Mutating a nanobody against a bacterial four helix bundle protein

The target was a four helix bundle protein from bacteria, and the sequence used may represent just one domain of it. The site was a helical surface where aromatic side chains lay among lysines, arginines and glutamates.

Target sequence: MIVADLSERLYNFALKIVQLVRVLPKELSAFEIGRQLLRSGTSIAANYEEAKAGFSREDFTYKMSICFKEAKETNFWLRILRDSKIIGESSLKDLIAESDEIQKILAQSVKTLKNKN

Starting nanobody sequence: QVQLVESGGGLVQPGGSLRLSCAASGFLGHPDKINWVRQPPGKGLEWVSDIQEEYQRFTYADSVEGRFTIIRDNDKKMVYLQMTSLKTEDTAVYYCARGENTSPPQSLGWATWYEGQGTQVTVSS

Backbone model:
């Protein structure tokens, strides 16, 4: 199975994002970036659940493209945290890698859905 | 408050270029986050590109990466989508929308939740 359960994978990613935000330093830049990251990082799973709850292929396809958009945004915020050195790179390495894999999975899903129309 | 109006669509040949415009109305200026989405003929919406001005974040769907560039001009209250190397697959009605409006309400349907009427791009030999 390429992804044993995408719902579970995205949910676990969201939990890891929540945990990361909880340990960010208490300073203005971390608060502002953390707020953005929390929204985008948890929205991937949330939009995927909404996609599954939809009743048309068009609804599902669009919501999957939105999941992809949120994954790209999440990757951006994670890289901002890394490059700004707000938190140590060891805390971010696995999350950045996972956000890249999630992007690849979502991109392929959108491509497949558009081709089967 | 802020209303977004698309323009600049047209008929072009494959390999051609177009620049779409997204004009903000109202006295408050452009939203910080703006999306481009498109609807190909007979299909659902698809996300194309996103900008967040505050952080100079510019992201694109894989299908348009390297070919489309989103540009913001705050002085003119304009956001542009510069499209190059156009393909027949890019044929669609293009809409710009506020970033927070990425999920249409289920009761309104896909074609009616945008602020503007969209602008038609047709890529055909």
């Amino acid at each position: 199975m390429i992804v044993a359960d995408l719902s579970e994978r995205l949910y676990n990613f969201a939990l890891k994002i929540v945990q990361l935000v909880r340990v960010l330093p208490k300073e203005l830049s971390a608060f502002e970036i953390g707020r953005q990251l929390l929204r985008s990082g948890t929205s991937i799973a949330a939009n995927y659940e909404e996609a599954k709850a939809g009743f048309s292929r068009e609804d599902f396809t669009y919501k999957m493209s939105i999941c992809f958009k949120e994954a790209k945004e999440t990757n951006f915020w994670l890289r901002i945290l890394r490059d700004s050195k707000i938190i140590g790179e060891s805390s971010l390495k696995d999350l950045i890698a996972e956000s890249d894999e999630i992007q690849k999975i979502l991109a392929q899903s959108v491509k497949t859905l558009k081709n089967k129309n | 408050q802020v209303q977004l109006v698309e323009s600049g669509g047209g008929l072009v040949q494959p390999g051609g270029s177009l620049r779409l415009s997204c004009a903000a109305s109202g006295f408050l200026g452009h939203p910080d986050k703006i999306n481009w989405v498109r609807q190909p003929p007979g299909k659902g919406l698809e996300w194309v590109s996103d900008i967040q001005e505050e952080y100079q974040r510019f992201t694109y769907a894989d299908s348009v990466e390297g070919r489309f560039t989103i540009i913001r001009d705050n002085d003119k209250k304009m956001v542009y989508l510069q499209m190059t190397s156009l393909k027949t697959e890019d044929t669609a009605v293009y809409y710009c929308a506020r970033g927070e409006n990425t999920s249409p309400p289920q009761s309104l349907g896909w074609a009616t939740w945008y602020e503007g009427q969209g602008t038609q791009v047709t890529v055909s030999s």

All structures and binding changes described here were predicted by computation, and none was observed in an experiment. Residues are numbered sequentially along each chain, without an antibody numbering scheme.

In the starting model, the binder's Trp47 lay against the target's Phe68, Lys69 and Lys72, while the binder's Gln52, Tyr55 and Arg57 covered a patch formed by Glu73, Phe76 and Trp77. Each step mutated the parent sequence, meaning the best design up to that point, and was compared with it.

The first step changed the binder's arginine 57 to asparagine, and predicted affinity decreased sharply. Arg57 had formed a salt bridge with the target's Glu73 and rested against Phe76, and the variant could not be placed reliably on the target. Asparagine is short and neutral, so it probably supplied neither the charge nor the reach.

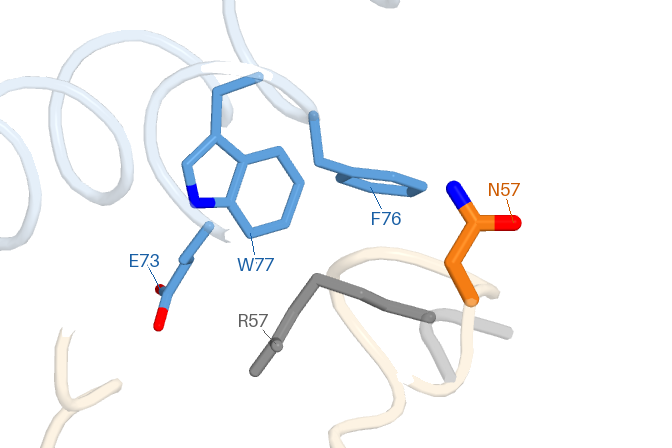
Arginine 57 to asparagine, overlaid on the parent's pose, with the old side chain gray, the new one orange and the target's Glu73, Phe76 and Trp77 blue. Here and below, any dashes link polar atoms that lie close in one sampled model; the text counts only contacts that most of the models share.

Mutating asparagine 101 to proline was predicted to impair binding severely. Asn101 had no consistent contact with the target, so the contacts did not explain why the variant lacked a dependable pose. Proline restricts the backbone and may have distorted the long binding loop.

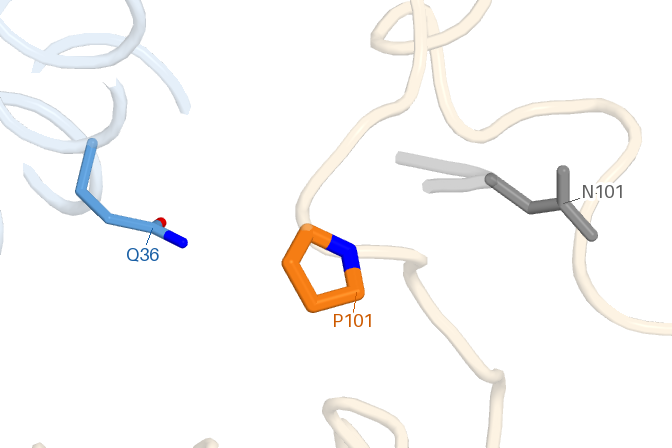
Asparagine 101 to proline, overlaid on the parent's pose near the target's Gln36.

With tyrosine 55 changed to methionine, the design scored far below the parent sequence. Tyr55 had leaned against the target's Phe76 and Trp77, and no convincing complex emerged without it. A flexible methionine was probably a poor substitute for a flat ring beside two aromatic partners.

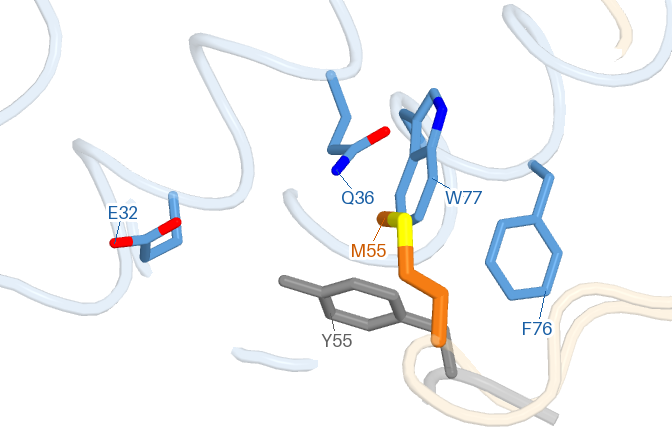
Tyrosine 55 to methionine, overlaid on the parent's pose with the target's Glu32, Gln36, Phe76 and Trp77.

Changing threonine 59 to glutamine was predicted to improve binding. Thr59 had only grazed the target's Lys72. Gln59 settled against Lys72 and Glu73 and hydrogen bonded to the backbone of Lys69 and Glu73, suggesting that the longer side chain closed a gap. A close approach between two negative charges, the binder's Asp50 and the target's Glu73, also disappeared. This variant became the parent sequence.

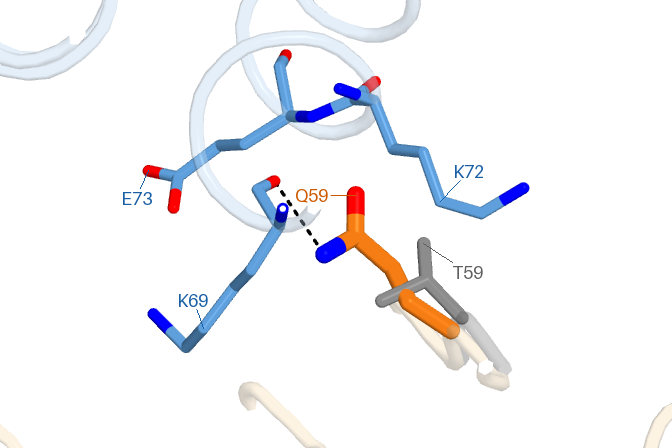
Threonine 59 to glutamine, with the target's Lys69, Lys72 and Glu73.

The next step took leucine 108 to isoleucine, and predicted affinity was lower. Neither side chain kept up a contact with the target, leaving the result without a clear explanation. Branching nearer the backbone may have altered the loop, and the leucine was retained.

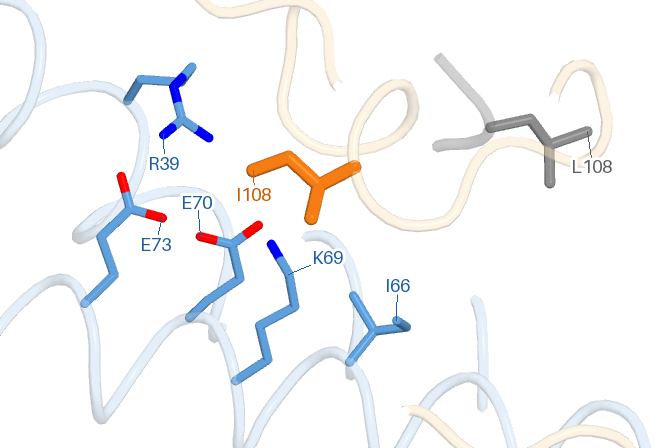
Leucine 108 to isoleucine, with the parent overlaid on the new pose near the target's Arg39, Ile66, Lys69, Glu70 and Glu73.

Three mutations then came together: arginine 57 to tryptophan, glutamine 59 back to threonine and asparagine 101 to serine. The variant scored far below the parent sequence, and its placement was uncertain. It gave up both the arginine that paired with the target's Glu73 and the glutamine that reached the helix backbone, although no mutation's share could be separated out.

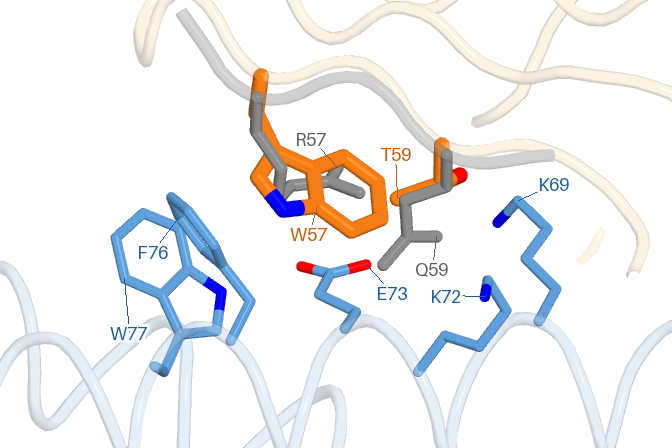
Arginine 57 to tryptophan and glutamine 59 to threonine, with the target's Lys69, Lys72, Glu73, Phe76 and Trp77.

Another combination changed arginine 57 to tryptophan, asparagine 101 to serine and tryptophan 110 to lysine. Predicted affinity decreased steeply, and no trustworthy pose was found. In the parent sequence, the binder's Trp110 lay against the target's Ile66. Losing that hydrophobic contact along with the Arg57 salt bridge may have weakened two parts of the interface at once.

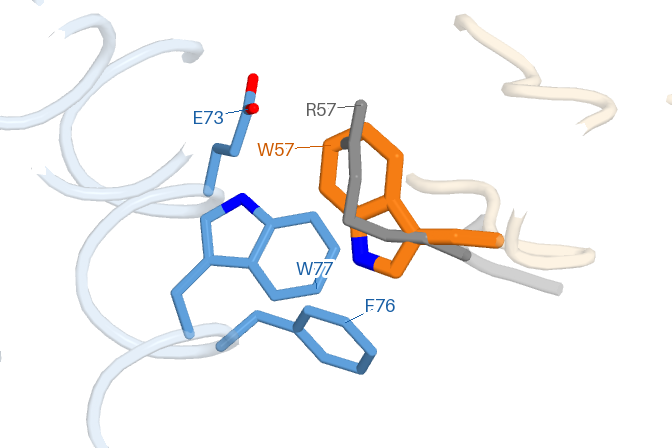
Arginine 57 to tryptophan, with the target's Glu73, Phe76 and Trp77.

When aspartate 50 was mutated to serine, predicted affinity was much lower. In this parent, Asp50 sat against the target's Lys69 and formed a salt bridge with it. The variant had no well-defined binding mode, plausibly because the smaller, uncharged serine offered that lysine much less.

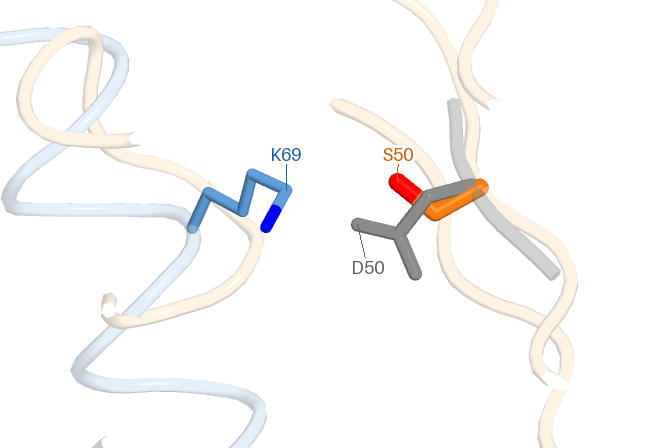
Aspartate 50 to serine, overlaid on the parent's pose beside the target's Lys69.

Switching glutamate 100 to arginine was predicted to impair binding. Glu100 had brushed the target's Arg39, whereas Arg100 made no lasting contact. An acid near a basic residue can contribute attraction without a tight pairing, and reversing the charge may have turned that into repulsion.

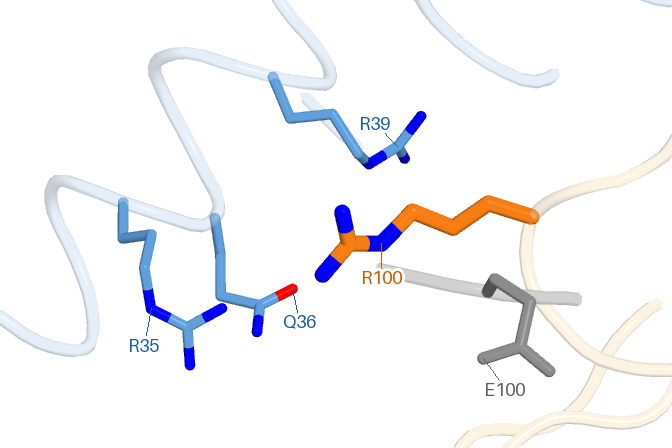
Glutamate 100 to arginine, with the target's Arg35, Gln36 and Arg39.

A step within the long loop changed proline 105 to lysine, tryptophan 110 to lysine and alanine 111 to tyrosine. It scored far below the parent sequence and yielded no reliable complex. Of the original residues, only Trp110 had consistently touched the target, at Ile66. Lost packing, added positive charge and a reshaped loop were all possible causes.

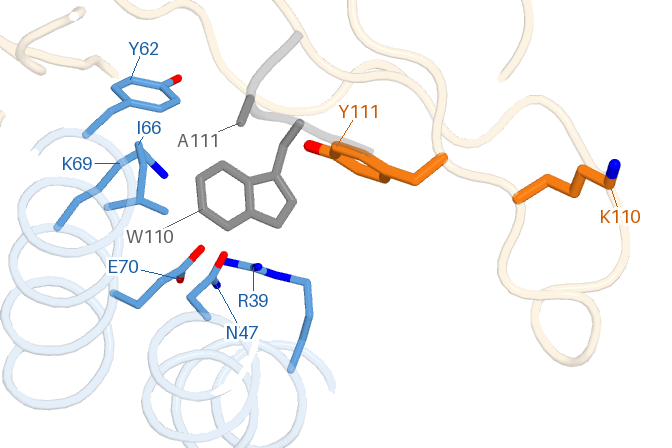
Alanine 111 to tyrosine and tryptophan 110 to lysine, overlaid on the parent's pose near target residues including Tyr62, Ile66 and Lys69.

Predicted affinity decreased greatly on mutating glutamate 100 to tryptophan. Like arginine, tryptophan removed the negative charge near the target's Arg39, and this time the binder's position became uncertain. The original light contact hardly accounted for so large an effect, so the bulky ring may also have disturbed the loop.

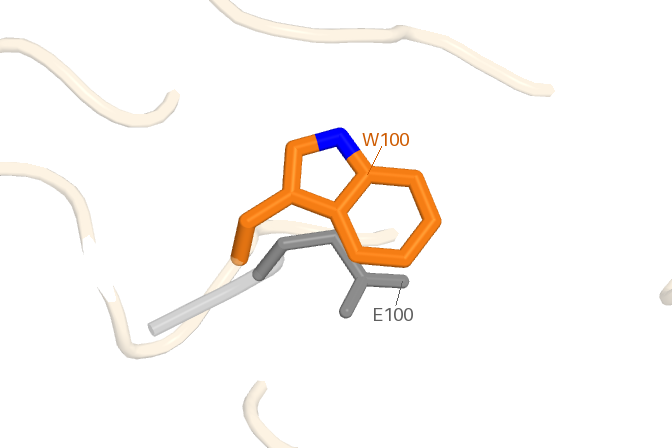
Glutamate 100 to tryptophan, overlaid on the parent's pose, with no target residue near enough to draw.

Glutamine 52 to asparagine, arginine 57 to tryptophan and serine 107 to aspartate were together predicted to impair binding heavily. Gln52 had hydrogen bonded to the target's Gln36 and touched Trp77, Arg57 had paired with Glu73, and Ser107 had no regular partner. With three mutations and no credible pose, the loss could not be assigned to any one of them.

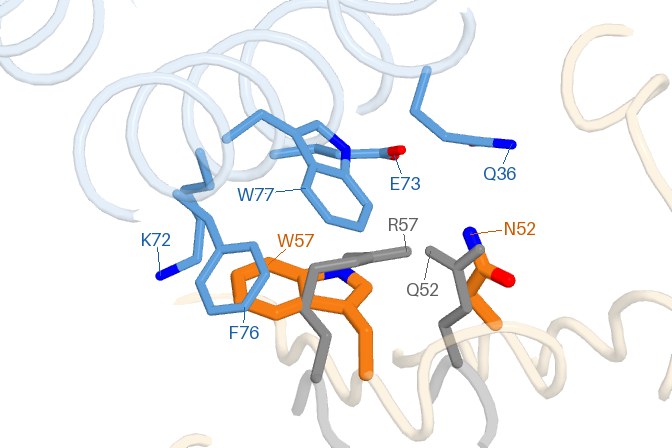
Arginine 57 to tryptophan and glutamine 52 to asparagine, with the target's Gln36, Lys72, Glu73, Phe76 and Trp77.

Mutating lysine 33 to asparagine left predicted affinity far lower. Lys33 had mixed surroundings in this parent, lying near the target's positive Arg39 while forming a salt bridge with Glu73. The neutral variant could not be positioned with confidence, which suggested that the lysine contributed more than the nearby repulsion cost.

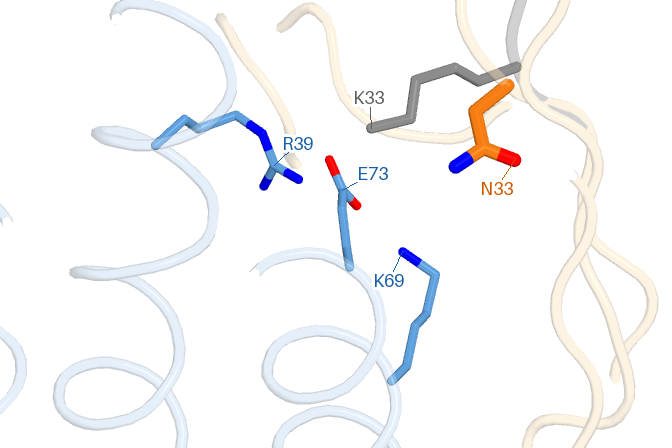
Lysine 33 to asparagine, overlaid on the parent's pose with the target's Arg39, Lys69 and Glu73.

The following step combined glutamine 59 to leucine, threonine 102 to valine and serine 107 to arginine, and predicted affinity increased. Leu59 lacked glutamine's hydrogen bonds but still lay against the target's Lys72 and Glu73. Val102 lightly touched Tyr62, Ile66 and Lys69, where the parent's Thr102 had no persistent contact, and position 107 had none before or after.

Elsewhere, the binder's Asp50 lost its salt bridge with Lys69 and again approached the target's Glu73. Added nonpolar contact may have outweighed those costs, since even charged side chains have carbon stems to pack against, but no mutation was tested alone. All three were carried into the new parent sequence.

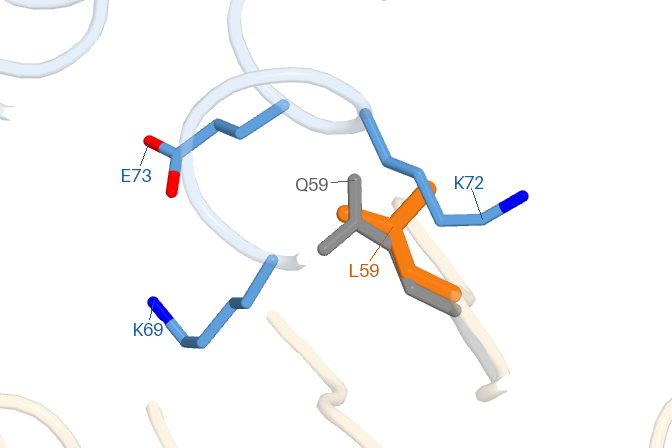
Glutamine 59 to leucine, with the target's Lys69, Lys72 and Glu73.

Arginine 57 to tryptophan was then tried by itself and scored far below the new parent sequence. Arginine's contacts with the target's Glu73 and Phe76 gave way to an ill-defined complex. A ring might seem a natural partner for Phe76, but it could not replace the charge pairing, which probably also counted against the earlier combinations containing it.

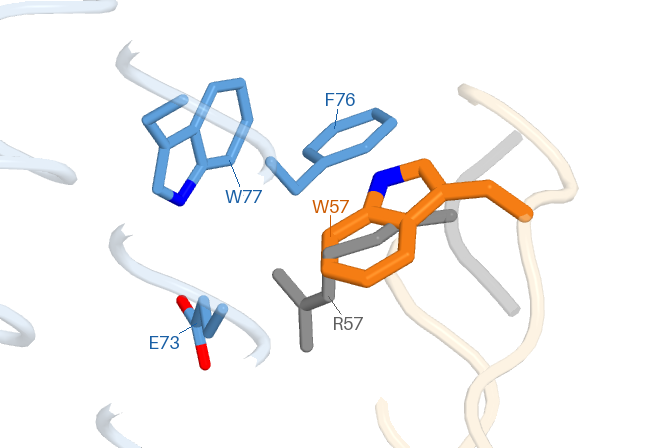
Arginine 57 to tryptophan, beside the target's Glu73, Phe76 and Trp77.

With glutamine 52 changed to asparagine, arginine 57 to tryptophan and leucine 59 to threonine, predicted affinity was much lower. Here there was a pose to inspect. Trp57 still lay against the target's Glu73 and Phe76, but without a salt bridge. Asn52 scarcely reached Trp77, and Thr59 kept its contact with Lys72 while losing Glu73. The binder's Trp47 also lost its packing and backbone hydrogen bond with the target's Ser65, and the binder's Glu65 lost a salt bridge with Lys72. The return of the pairing between Asp50 and the target's Lys69 apparently did not compensate.

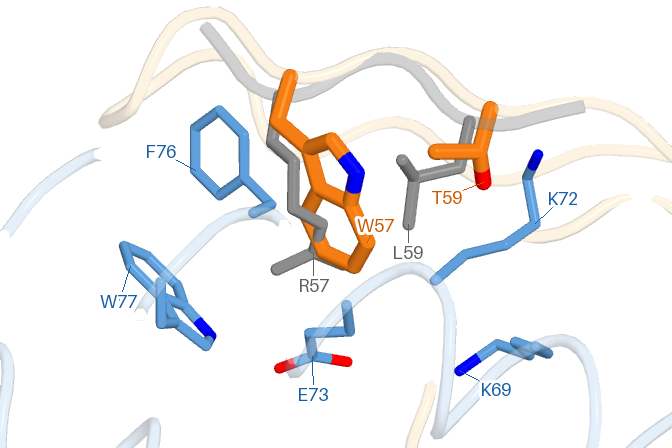
Arginine 57 to tryptophan and leucine 59 to threonine, with the target's Lys69, Lys72, Glu73, Phe76 and Trp77.

Changing arginine 57 to threonine was predicted to impair binding greatly, and it left no dependable pose. Like asparagine and tryptophan, threonine had no positive charge for the target's Glu73. Similar results from such different shapes pointed to the salt bridge as the likely common factor.

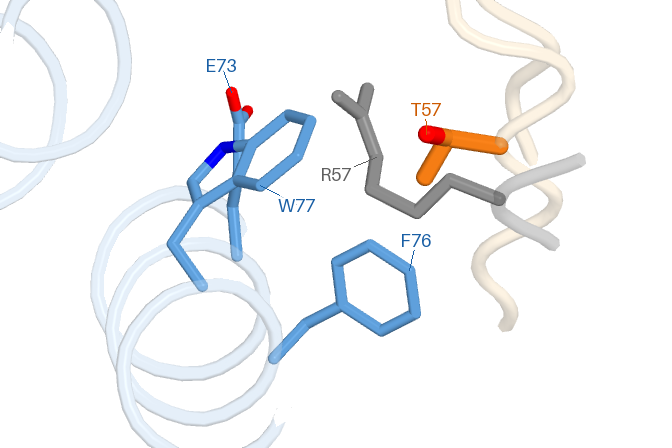
Arginine 57 to threonine, with the target's Glu73, Phe76 and Trp77.

The mutation of glutamine 52 to methionine scored below the parent sequence. Both side chains rested on the target's Trp77, but the binder's Trp47 no longer packed against Ser65, and its Asp50 traded packing on Lys69 for a salt bridge. Replacing the polar amide may have shifted how the binder sat, though the local contact did not explain the result.

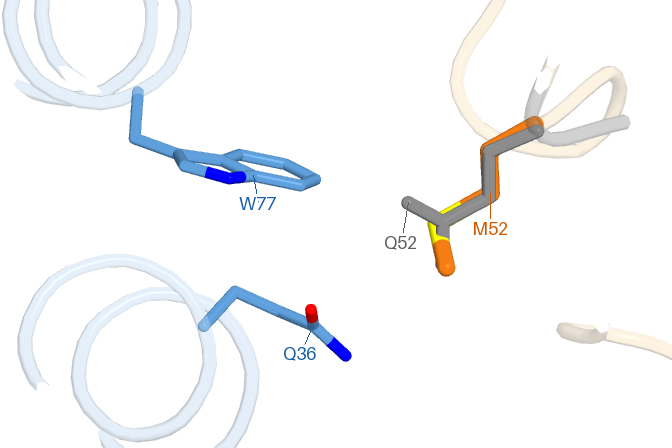
Glutamine 52 to methionine, with the target's Gln36 and Trp77.

The best design overall differed from the start by threonine 59 to leucine, threonine 102 to valine and serine 107 to arginine. It scored above the starting nanobody, and its interface was predicted with moderate confidence.

Final sequence: QVQLVESGGGLVQPGGSLRLSCAASGFLGHPDKINWVRQPPGKGLEWVSDIQEEYQRFLYADSVEGRFTIIRDNDKKMVYLQMTSLKTEDTAVYYCARGENVSPPQRLGWATWYEGQGTQVTVSS

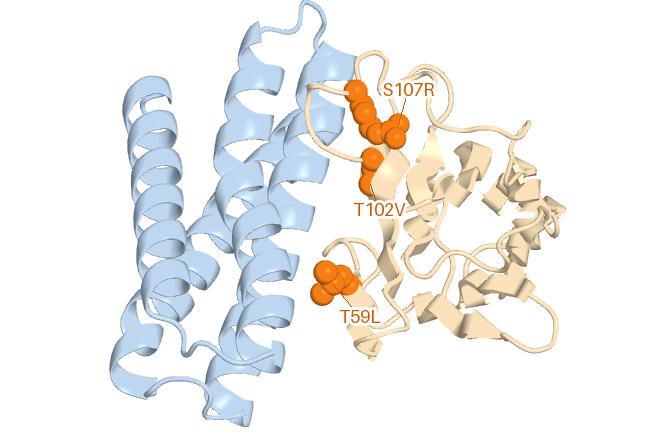
The whole final complex, with the target pale blue, the binder pale orange and the side chains that differ from the start as orange spheres.

Against this target, the predictions most clearly favored a long, positive side chain at binder position 57, where arginine paired with Glu73 and lay on Phe76. They also favored an aromatic ring at 55 against the target's Phe76 and Trp77, and glutamine at 52 beside Trp77. At 59, the preferred designs had glutamine or leucine, both long enough to reach the target's Lys72 and Glu73. The binder's Trp47 provided broad contact along the helix but was never mutated, and its Trp110, which ended up against the target's Tyr62 and Lys63, was changed only in combinations. Val102 and Arg107 likewise had no separate test.

The predictions argued against neutralizing the binder's Lys33, Asp50 or Arg57, even where a like charge nearby made a residue look out of place. They also favored keeping Glu100, Asn101 and Leu108 over the replacements tried, so a loop position with little target contact was not necessarily free to change. Overall, they favored preserving the charged and aromatic contacts while fitting more closely against the helix beside them.